The target was the bacterial transcription elongation factor GreA.

Target sequence: MEKIHITRNGHAALNDELKRLKTEERPAIIKAIAEARAHGDLSENAEYHSAKEKQGFIEGRIKEIEGILARAEVVDPSRLSGPIKFGATVHLIDEDTEEERVYTIVGEPEADIERGLLNIKSPLARALIGREEGDSVEVRTPGGEKSYERVKGEYV

Starting binder sequence: MSEKELLDETLKYLKKLVGNDKEFEELKELLEALLNGEFENADEVMRDFVREVGEILNMSFKEQFDFMNKFGIAFYKMFLKRKDEYKKKLKRR

Predicted starting complex, target first:
């Protein structure tokens, strides 16, 4: 079984999601299915069909999270130092918009670009690994080339 | 809700997840294909639809689940109606 790195915060978030799925979503969808079946005409019942599909999503996600947690090697970024690597919080300037961007380099299971959680496997994260303060990076994406400048890393 | 209204609301909802013009164009093409689609199995179409939307927009599980929570019943109503219309076309009597 190959281990995967996940930050302390990401590991806690996955456990919270797992608990919510098992204690809230799974019981709720089972109840919703039972109520929909009481209507009698299942072939024409969109609520029943939708509930069954959601049940599949819930059960699939539970299995996925359990698999991730079984493989997880938890990293606490506050105990790290040195060049930019897994767990670093990186500050940089988007050359196209001149806006500041802040990303924390995290494991794939916890990545969420809207919350600034940058997947370690992403092109941007790969370009940032090992960079020093003040550097510029260029990243090739499906949408074209993207440039960032004044890289600064920290561990919080 | 009409099919047009459903698709308009769906586009409005999903637009916040669109990262570029190509993704938006692919999404519009997928939705247009649903308007013209014929099929026998509503569950199969729904699974394929959610998967394809998720692939186009690179959606997380939570985003796909939230989408299902908001629009799933409405899309199933549309798919069930279209399944019935297709079955009527296949009858020979």
């Amino acid at each position: 079984m190959e281990k995967i790195h996940i930050t302390r915060n990401g590991h806690a978030a996955l456990n919270d999601e797992l608990k919510r799925l098992k204690t809230e979503e799974r019981p709720a969808i089972i109840k919703a299915i039972a109520e929909a079946r009481a209507h009698g005409d299942l072939s024409e019942n969109a609520e029943y069909h939708s509930a069954k599909e959601k049940q599949g999503f819930i059960e699939g996600r539970i299995k996925e999270i359990e698999g991730i947690l079984a493989r997880a090697e938890v990293v606490d970024p506050s105990r790290l130092s040195g060049p930019i690597k897994f767990g670093a919080t990186v500050h940089l300037i988007d050359e196209d918009t001149e806006e500041e961007r802040v990303y924390t380099i995290v494991g794939e299971p916890e990545a969420d670009i809207e919350r600034g959680l940058l997947n370690i496997k992403s092109p941007l994260a790969r370009a940032l690994i090992g960079r020093e303060e003040g550097d510029s990076v260029e990243v090739r994406t499906p949408g074209g080339e993207k440039s960032y400048e004044r890289v600064k890393g920290e561990y919080v | 809700m009409s099919e047009k209204e459903l698709l308009d609301e769906t586009l409005k909802y999903l637009k916040k997840l669109v990262g570029n013009d190509k993704e938006f164009e692919e999404l519009k093409e997928l939705l247009e294909a649903l308007l013209n689609g014929e099929f026998e199995n509503a569950d199969e179409v729904m699974r394929d639809f959610v998967r394809e939307v998720g692939e186009i927009l690179n959606m997380s599980f939570k985003e796909q689940f939230d989408f299902m929570n908001k629009f799933g019943i409405a899309f199933y109503k549309m798919f069930l109606k279209r399944k019935d219309e297709y079955k009527k076309k296949l009858k020979r009597r």

Every structure described here, and every gain, loss or lack of change in binding, was computed rather than measured.

## Step 1: position 80

The replacement L80F brought a large increase in predicted affinity. On the binder's fourth helix, Leu80 had rested against target Glu44, Ala46 and His49, where a loop meets a helix. Phenylalanine kept the same partners, and its broad, flat ring probably covered them more fully. The variant became the best design so far.

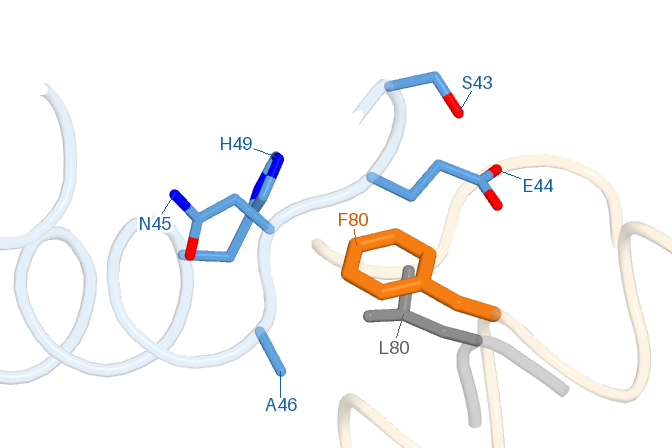
L80F near target Glu44, Ala46 and His49, with the old side chain gray, the new one orange and target residues blue. In every panel, a dashed line is a polar contact in that particular model; a bond that most other predictions lack is treated as absent in the text.

## Step 2: positions 47, 64 and 83

With R47K, Q64I and K83D, predicted binding was greatly reduced. Binder Arg47, on the third helix, had formed a salt bridge with target Glu53, and binder Gln64 had lain against target Phe57; position 83 had no stable partner. The variant could not be placed reliably on the target, leaving the cause unresolved.

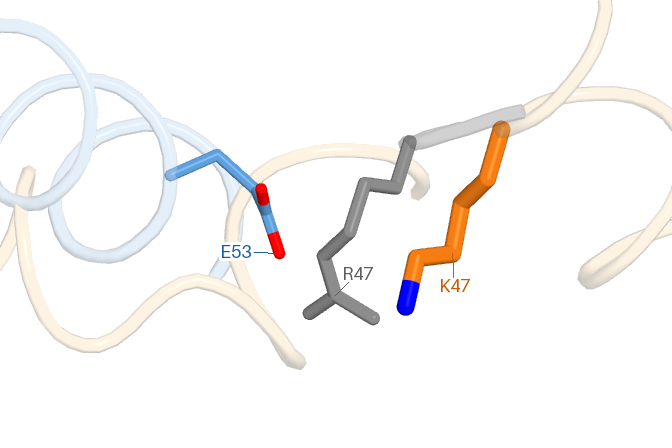
R47K beside target Glu53.

## Step 3: position 76

Y76F sharply decreased predicted affinity. Like the tyrosine before it, binder Phe76 lay across target Ala46, His49, Ser50 and Glu53, while binder Phe61 lost touch with target Leu21. The hydroxyl may have suited this fairly polar patch in this version of the binder, but no lost hydrogen bond accounted for the drop.

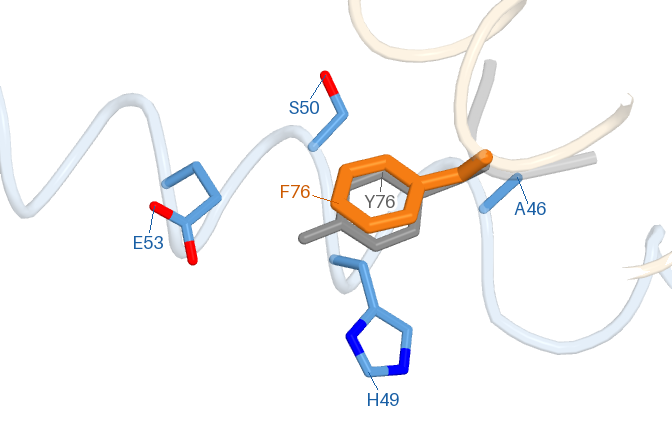
Y76F among target Ala46, His49, Ser50 and Glu53.

## Step 4: positions 61, 76, 77 and 83

Combining F61Y, Y76F, K77L and K83P also reduced predicted binding greatly. Binder Phe61 had touched target Leu21, Phe57 and Arg61, and binder Lys77 had touched target Ala46. No dependable model of the new complex emerged. Proline can disrupt a helix, but Y76F had already been costly alone.

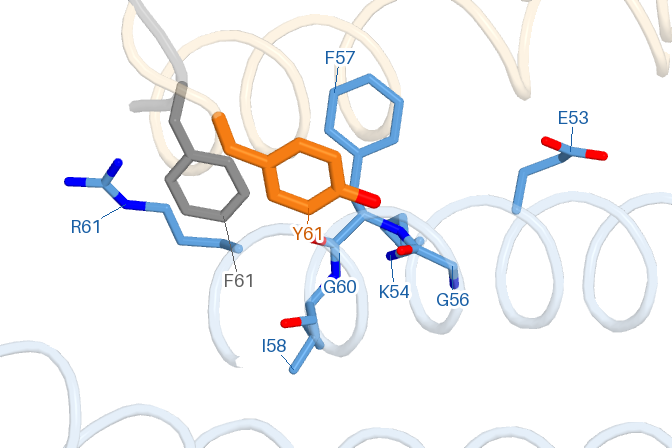
F61Y near target Phe57, Ile58 and Arg61.

## Step 5: positions 47, 61 and 64

Predicted affinity fell steeply with R47H, F61N and Q64F. On the binder, these removed the arginine that paired with target Glu53 and altered both of the fourth helix's outer contacts with target Phe57, trading one ring for a small polar group. The resulting binding arrangement was too uncertain to interpret.

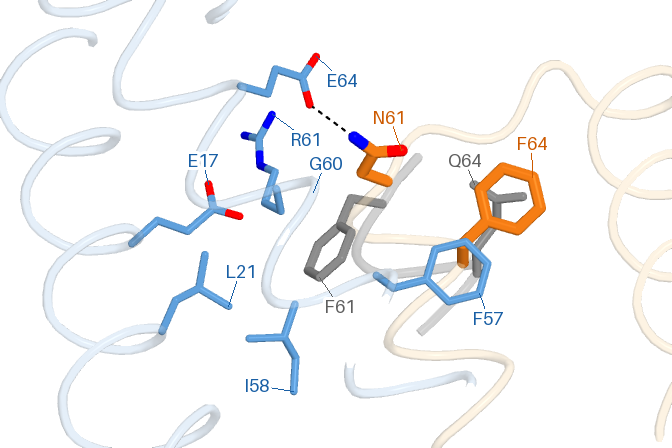
F61N and Q64F near target Leu21, Phe57 and Arg61.

## Step 6: position 13

Y13V reduced predicted binding. Neither side chain at this site on the binder's first helix made lasting contact with the target. Elsewhere, binder Phe61 left target Leu21 and binder Lys77 left target Ala46, although binder Lys87 gained a salt bridge with target Glu44. An indirect effect through the binder's fold was possible.

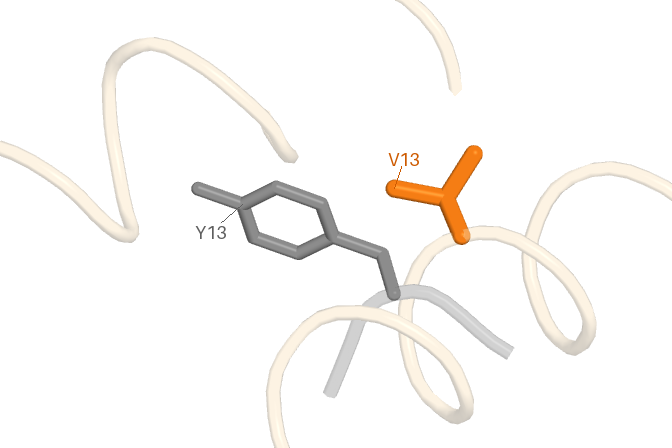
Y13V, with no target residue near enough to be drawn.

## Step 7: positions 20, 61 and 64

Together, N20S, F61Y and Q64A produced a large decrease in predicted affinity. Binder Asn20 sat in a loop without a regular target partner, whereas the other two positions had both met target Phe57. With no trustworthy placement for the variant, its contacts offered no explanation.

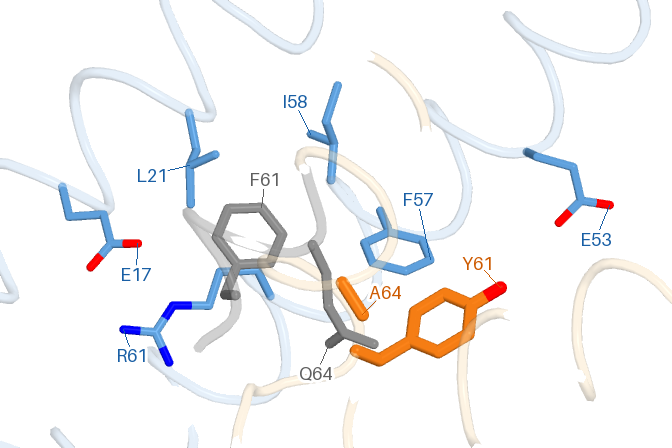
F61Y and Q64A near target Leu21, Phe57 and Arg61.

## Step 8: position 76

Predicted binding was much reduced by Y76L. Binder Leu76 still touched target Ala46, His49 and Ser50 but no longer reached Glu53. New contacts from the binder's third helix, including a salt bridge from Asp43 to target Lys52, did not compensate. A shorter, branched side chain probably covered this stretch less well than a ring.

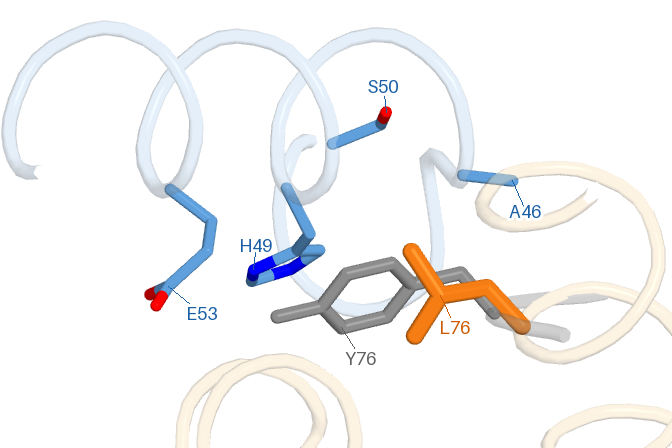
Y76L among target Ala46, His49, Ser50 and Glu53.

## Step 9: positions 69, 72, 73 and 76

N69D, G72A, I73V and Y76F lowered predicted affinity substantially. Binder Asp69 turned a hydrogen bond with target Lys54 into a salt bridge. Binder Ala72 and Val73 settled against target Ser50, with position 73 leaving target Glu47, and Phe76 kept the tyrosine's partners. However, binder Val50 and Gln64 both lost target Phe57, which may have outweighed the new charge pair.

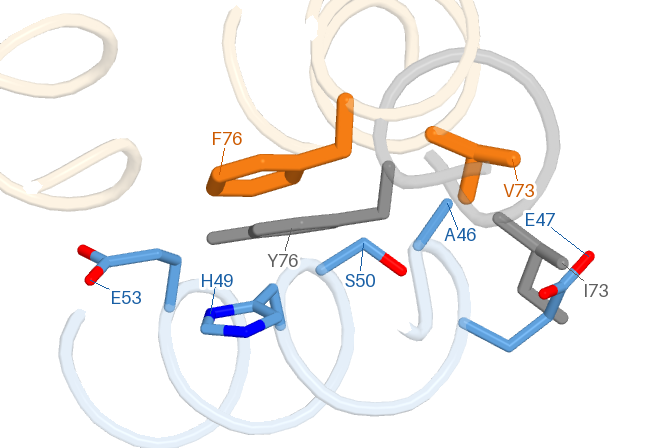
Y76F and I73V near target Ala46, Glu47, Ser50 and Glu53.

## Step 10: position 64

Q64H left predicted binding essentially unchanged. Histidine lay against target Phe57 as glutamine had, suggesting that its ring added little here. The design carrying only L80F remained the best so far.

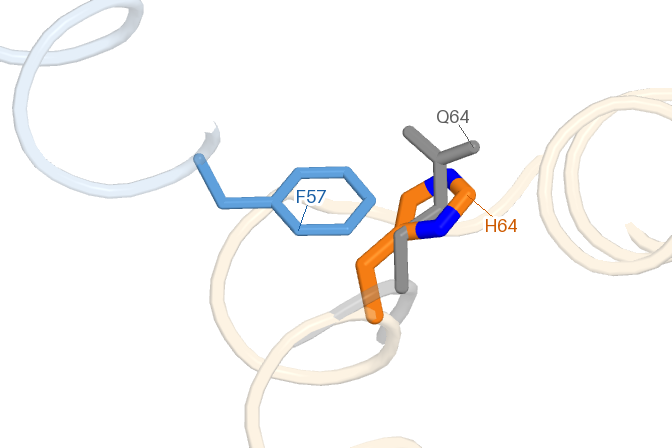
Q64H beside target Phe57.

## Step 11: positions 61, 65, 73 and 76

Predicted affinity decreased with F61S, F65Y, I73L and Y76F. Binder Ser61 gave up the ring's contacts with target Leu21, Phe57 and Arg61 for a hydrogen bond to target Glu64. Binder Tyr65 hydrogen-bonded to target Glu25 while staying against Lys54, Phe57 and Ile58. Binder Leu73 added target Ala46 and Ser50, the latter with a backbone hydrogen bond, and Phe76 kept its position's partners. The extra hydrogen bonds apparently did not repay the combined losses.

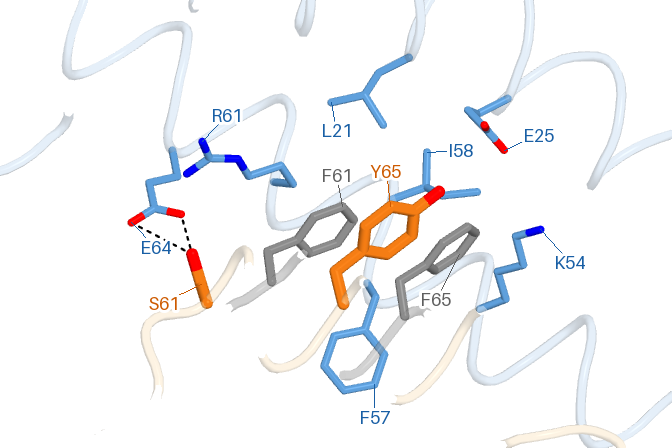
F65Y and F61S near target Glu25, Phe57, Arg61 and Glu64.

## Step 12: position 80

F80Y caused a large reduction in predicted binding. The ring stayed against target Glu44, Ala46 and His49, and the tyrosine hydrogen-bonded to His49. Binder Asp43, meanwhile, lost its own hydrogen bond to that histidine. The hydroxyl may therefore have displaced a useful interaction while adding a polar group that was costly to bury.

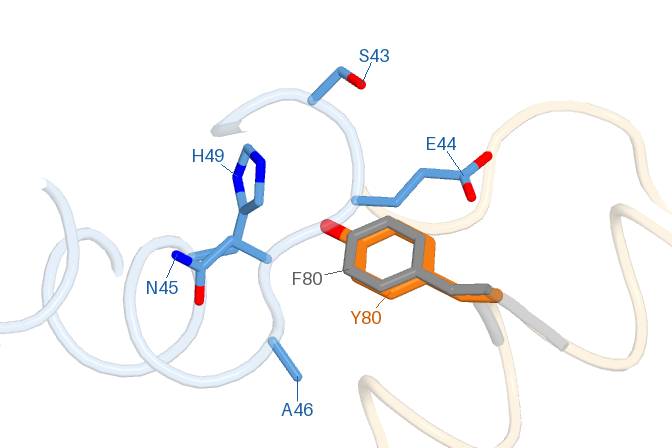
F80Y near target Glu44, Ala46 and His49.

## Step 13: positions 64, 69 and 73

Q64G, N69D and I73V increased predicted affinity. Binder Gly64 only grazed target Phe57, Asp69 formed a salt bridge with target Lys54, and Val73 stayed on target Glu47. Binder Phe61 shifted from target Leu21 toward Gly60 and Glu64. The charge pair plausibly helped, though it was never tested alone and had also appeared in step 9. All three replacements joined L80F in the best design so far.

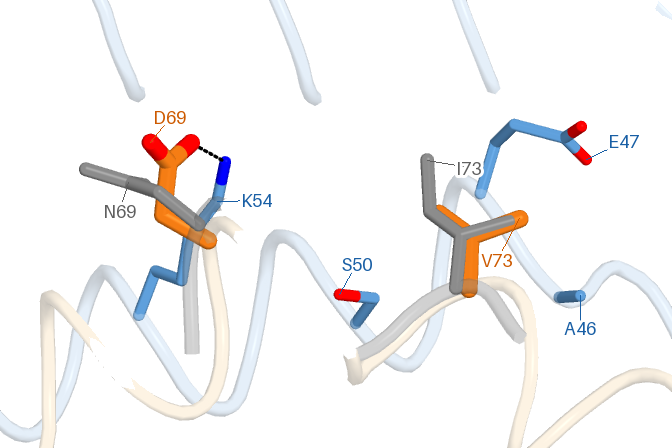
I73V and N69D near target Ala46, Glu47, Ser50 and Lys54.

## Step 14: positions 43, 61, 65 and 77

A steep decrease in predicted affinity followed D43S, F61L, F65N and K77R. Binder Asp43 had hydrogen-bonded to target His49, and Lys77 had by now paired with target Glu47. The binder's two phenylalanines had covered target Phe57 and neighbors such as Ile58 and Arg61. Removing both rings was a plausible cause, but the new complex was too poorly defined to tell.

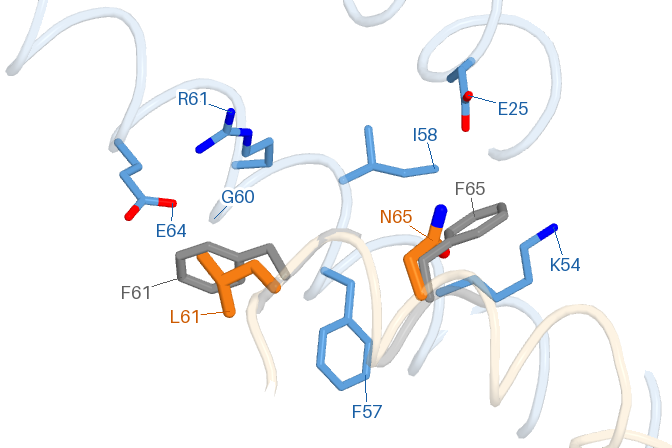
F61L and F65N near target Lys54, Phe57, Ile58 and Arg61.

## Step 15: position 61

With F61Y alone, predicted binding was about the same, and the replacement was not kept. Tyrosine preserved the contacts with target Phe57, Gly60, Arg61 and Glu64. Its hydroxyl seemed tolerable here, hinting that the losses in steps 4 and 7 owed more to the accompanying changes.

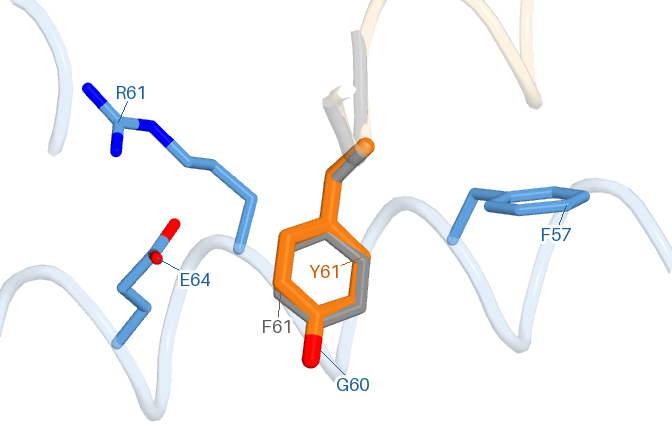
F61Y near target Phe57, Gly60, Arg61 and Glu64.

## Step 16: positions 50, 61, 64 and 76

Predicted binding was improved by V50I, F61Y, G64M and Y76F. Binder Ile50 and Met64 put larger nonpolar side chains against target Phe57, and binder Arg47 and Arg51 also reached that ring. Binder Tyr61 retained only target Arg61. Binder Phe76 kept its packing but lacked the hydrogen bond to target Glu53 that Tyr76 had by then acquired.

Fuller burial of target Phe57 may have driven the gain, although no single replacement could be credited. Y76F, costly alone in step 3, was tolerated in this setting. All four were carried into the best design so far.

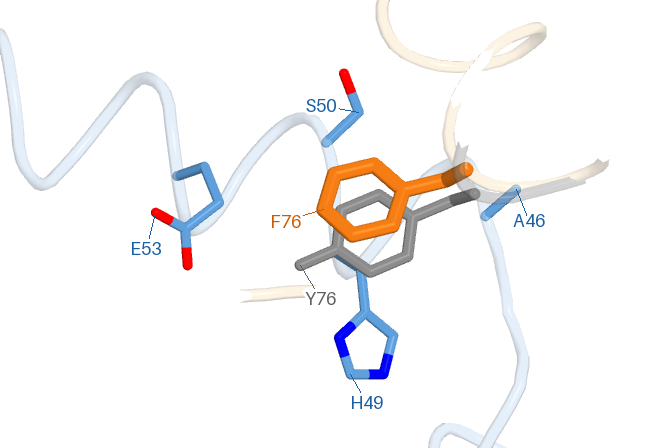
Y76F among target Ala46, His49, Ser50 and Glu53.

## Step 17: positions 47, 50 and 80

R47E, I50V and F80Y greatly decreased predicted affinity. Binder Glu47 set a negative charge beside target Glu53, turning a salt bridge into likely repulsion. Binder Val50 still touched target Phe57, while Tyr80 exchanged target His49 for Asn45. The charge reversal was a natural suspect, but F80Y had been damaging by itself in step 12.

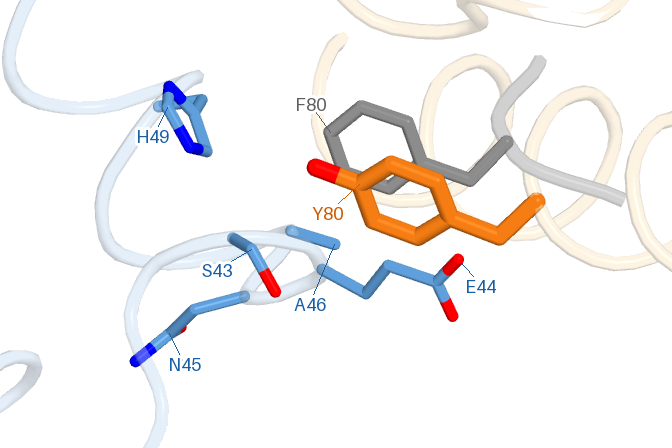
F80Y near target Glu44, Asn45, Ala46 and His49.

## Step 18: position 65

F65H reduced predicted binding by a wide margin. Binder Phe65 had spanned target Leu21, Glu25, Lys54, Phe57 and Ile58, whereas histidine kept only Lys54 and Ile58. Binder Arg47 and Arg51 also lost target Phe57. The smaller, more polar ring was probably a poor match for this largely hydrophobic patch.

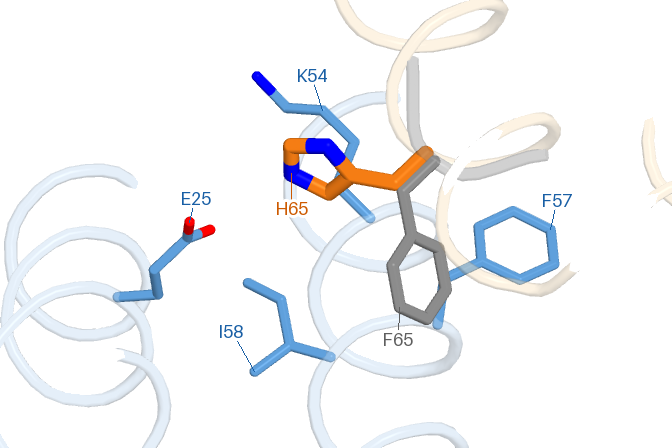
F65H near target Glu25, Lys54, Phe57 and Ile58.

## What the predictions favored

The best design overall came from step 16, with a confidently modelled interface and far higher predicted affinity than the start. It differed from the starting binder by V50I, F61Y, Q64M, N69D, I73V, Y76F and L80F.

Final binder sequence: MSEKELLDETLKYLKKLVGNDKEFEELKELLEALLNGEFENADEVMRDFIREVGEILNMSYKEMFDFMDKFGVAFFKMFFKRKDEYKKKLKRR

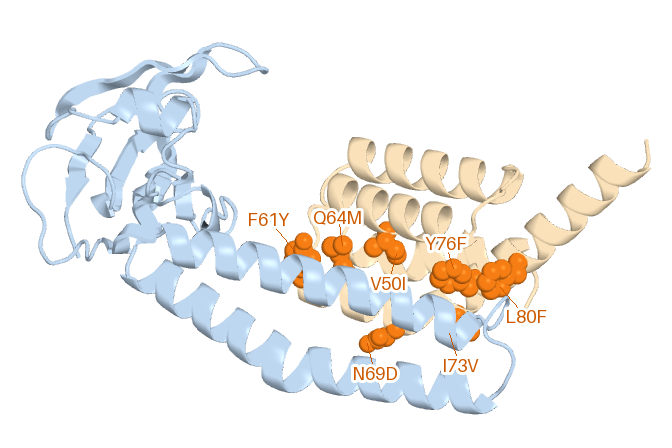
The whole final complex, with the target pale blue, the binder pale orange and the side chains that differ from the start as orange spheres.

The predictions favored covering two target patches with the binder's third and fourth helices. Around target Phe57 and Ile58, they favored phenylalanine at binder position 65 and either phenylalanine or tyrosine at 61. Nonpolar Ile50 and Met64 fitted there too, though they were introduced only as part of a group. Around target Ala46 and His49, phenylalanine at binder position 80 gave the clearest single gain, and 76 suited an aromatic ring, with the value of its hydroxyl apparently depending on context.

The best models also paired binder Arg47 with target Glu53, binder Asp69 with target Lys54 and binder Asp43 with target His49, although none of these pairs was tested in isolation. The predictions argued against binder leucine at 76, tyrosine at 80, histidine at 65 and valine at the noncontacting position 13, and, less directly, against a negative charge at 47 or a small polar residue at 61.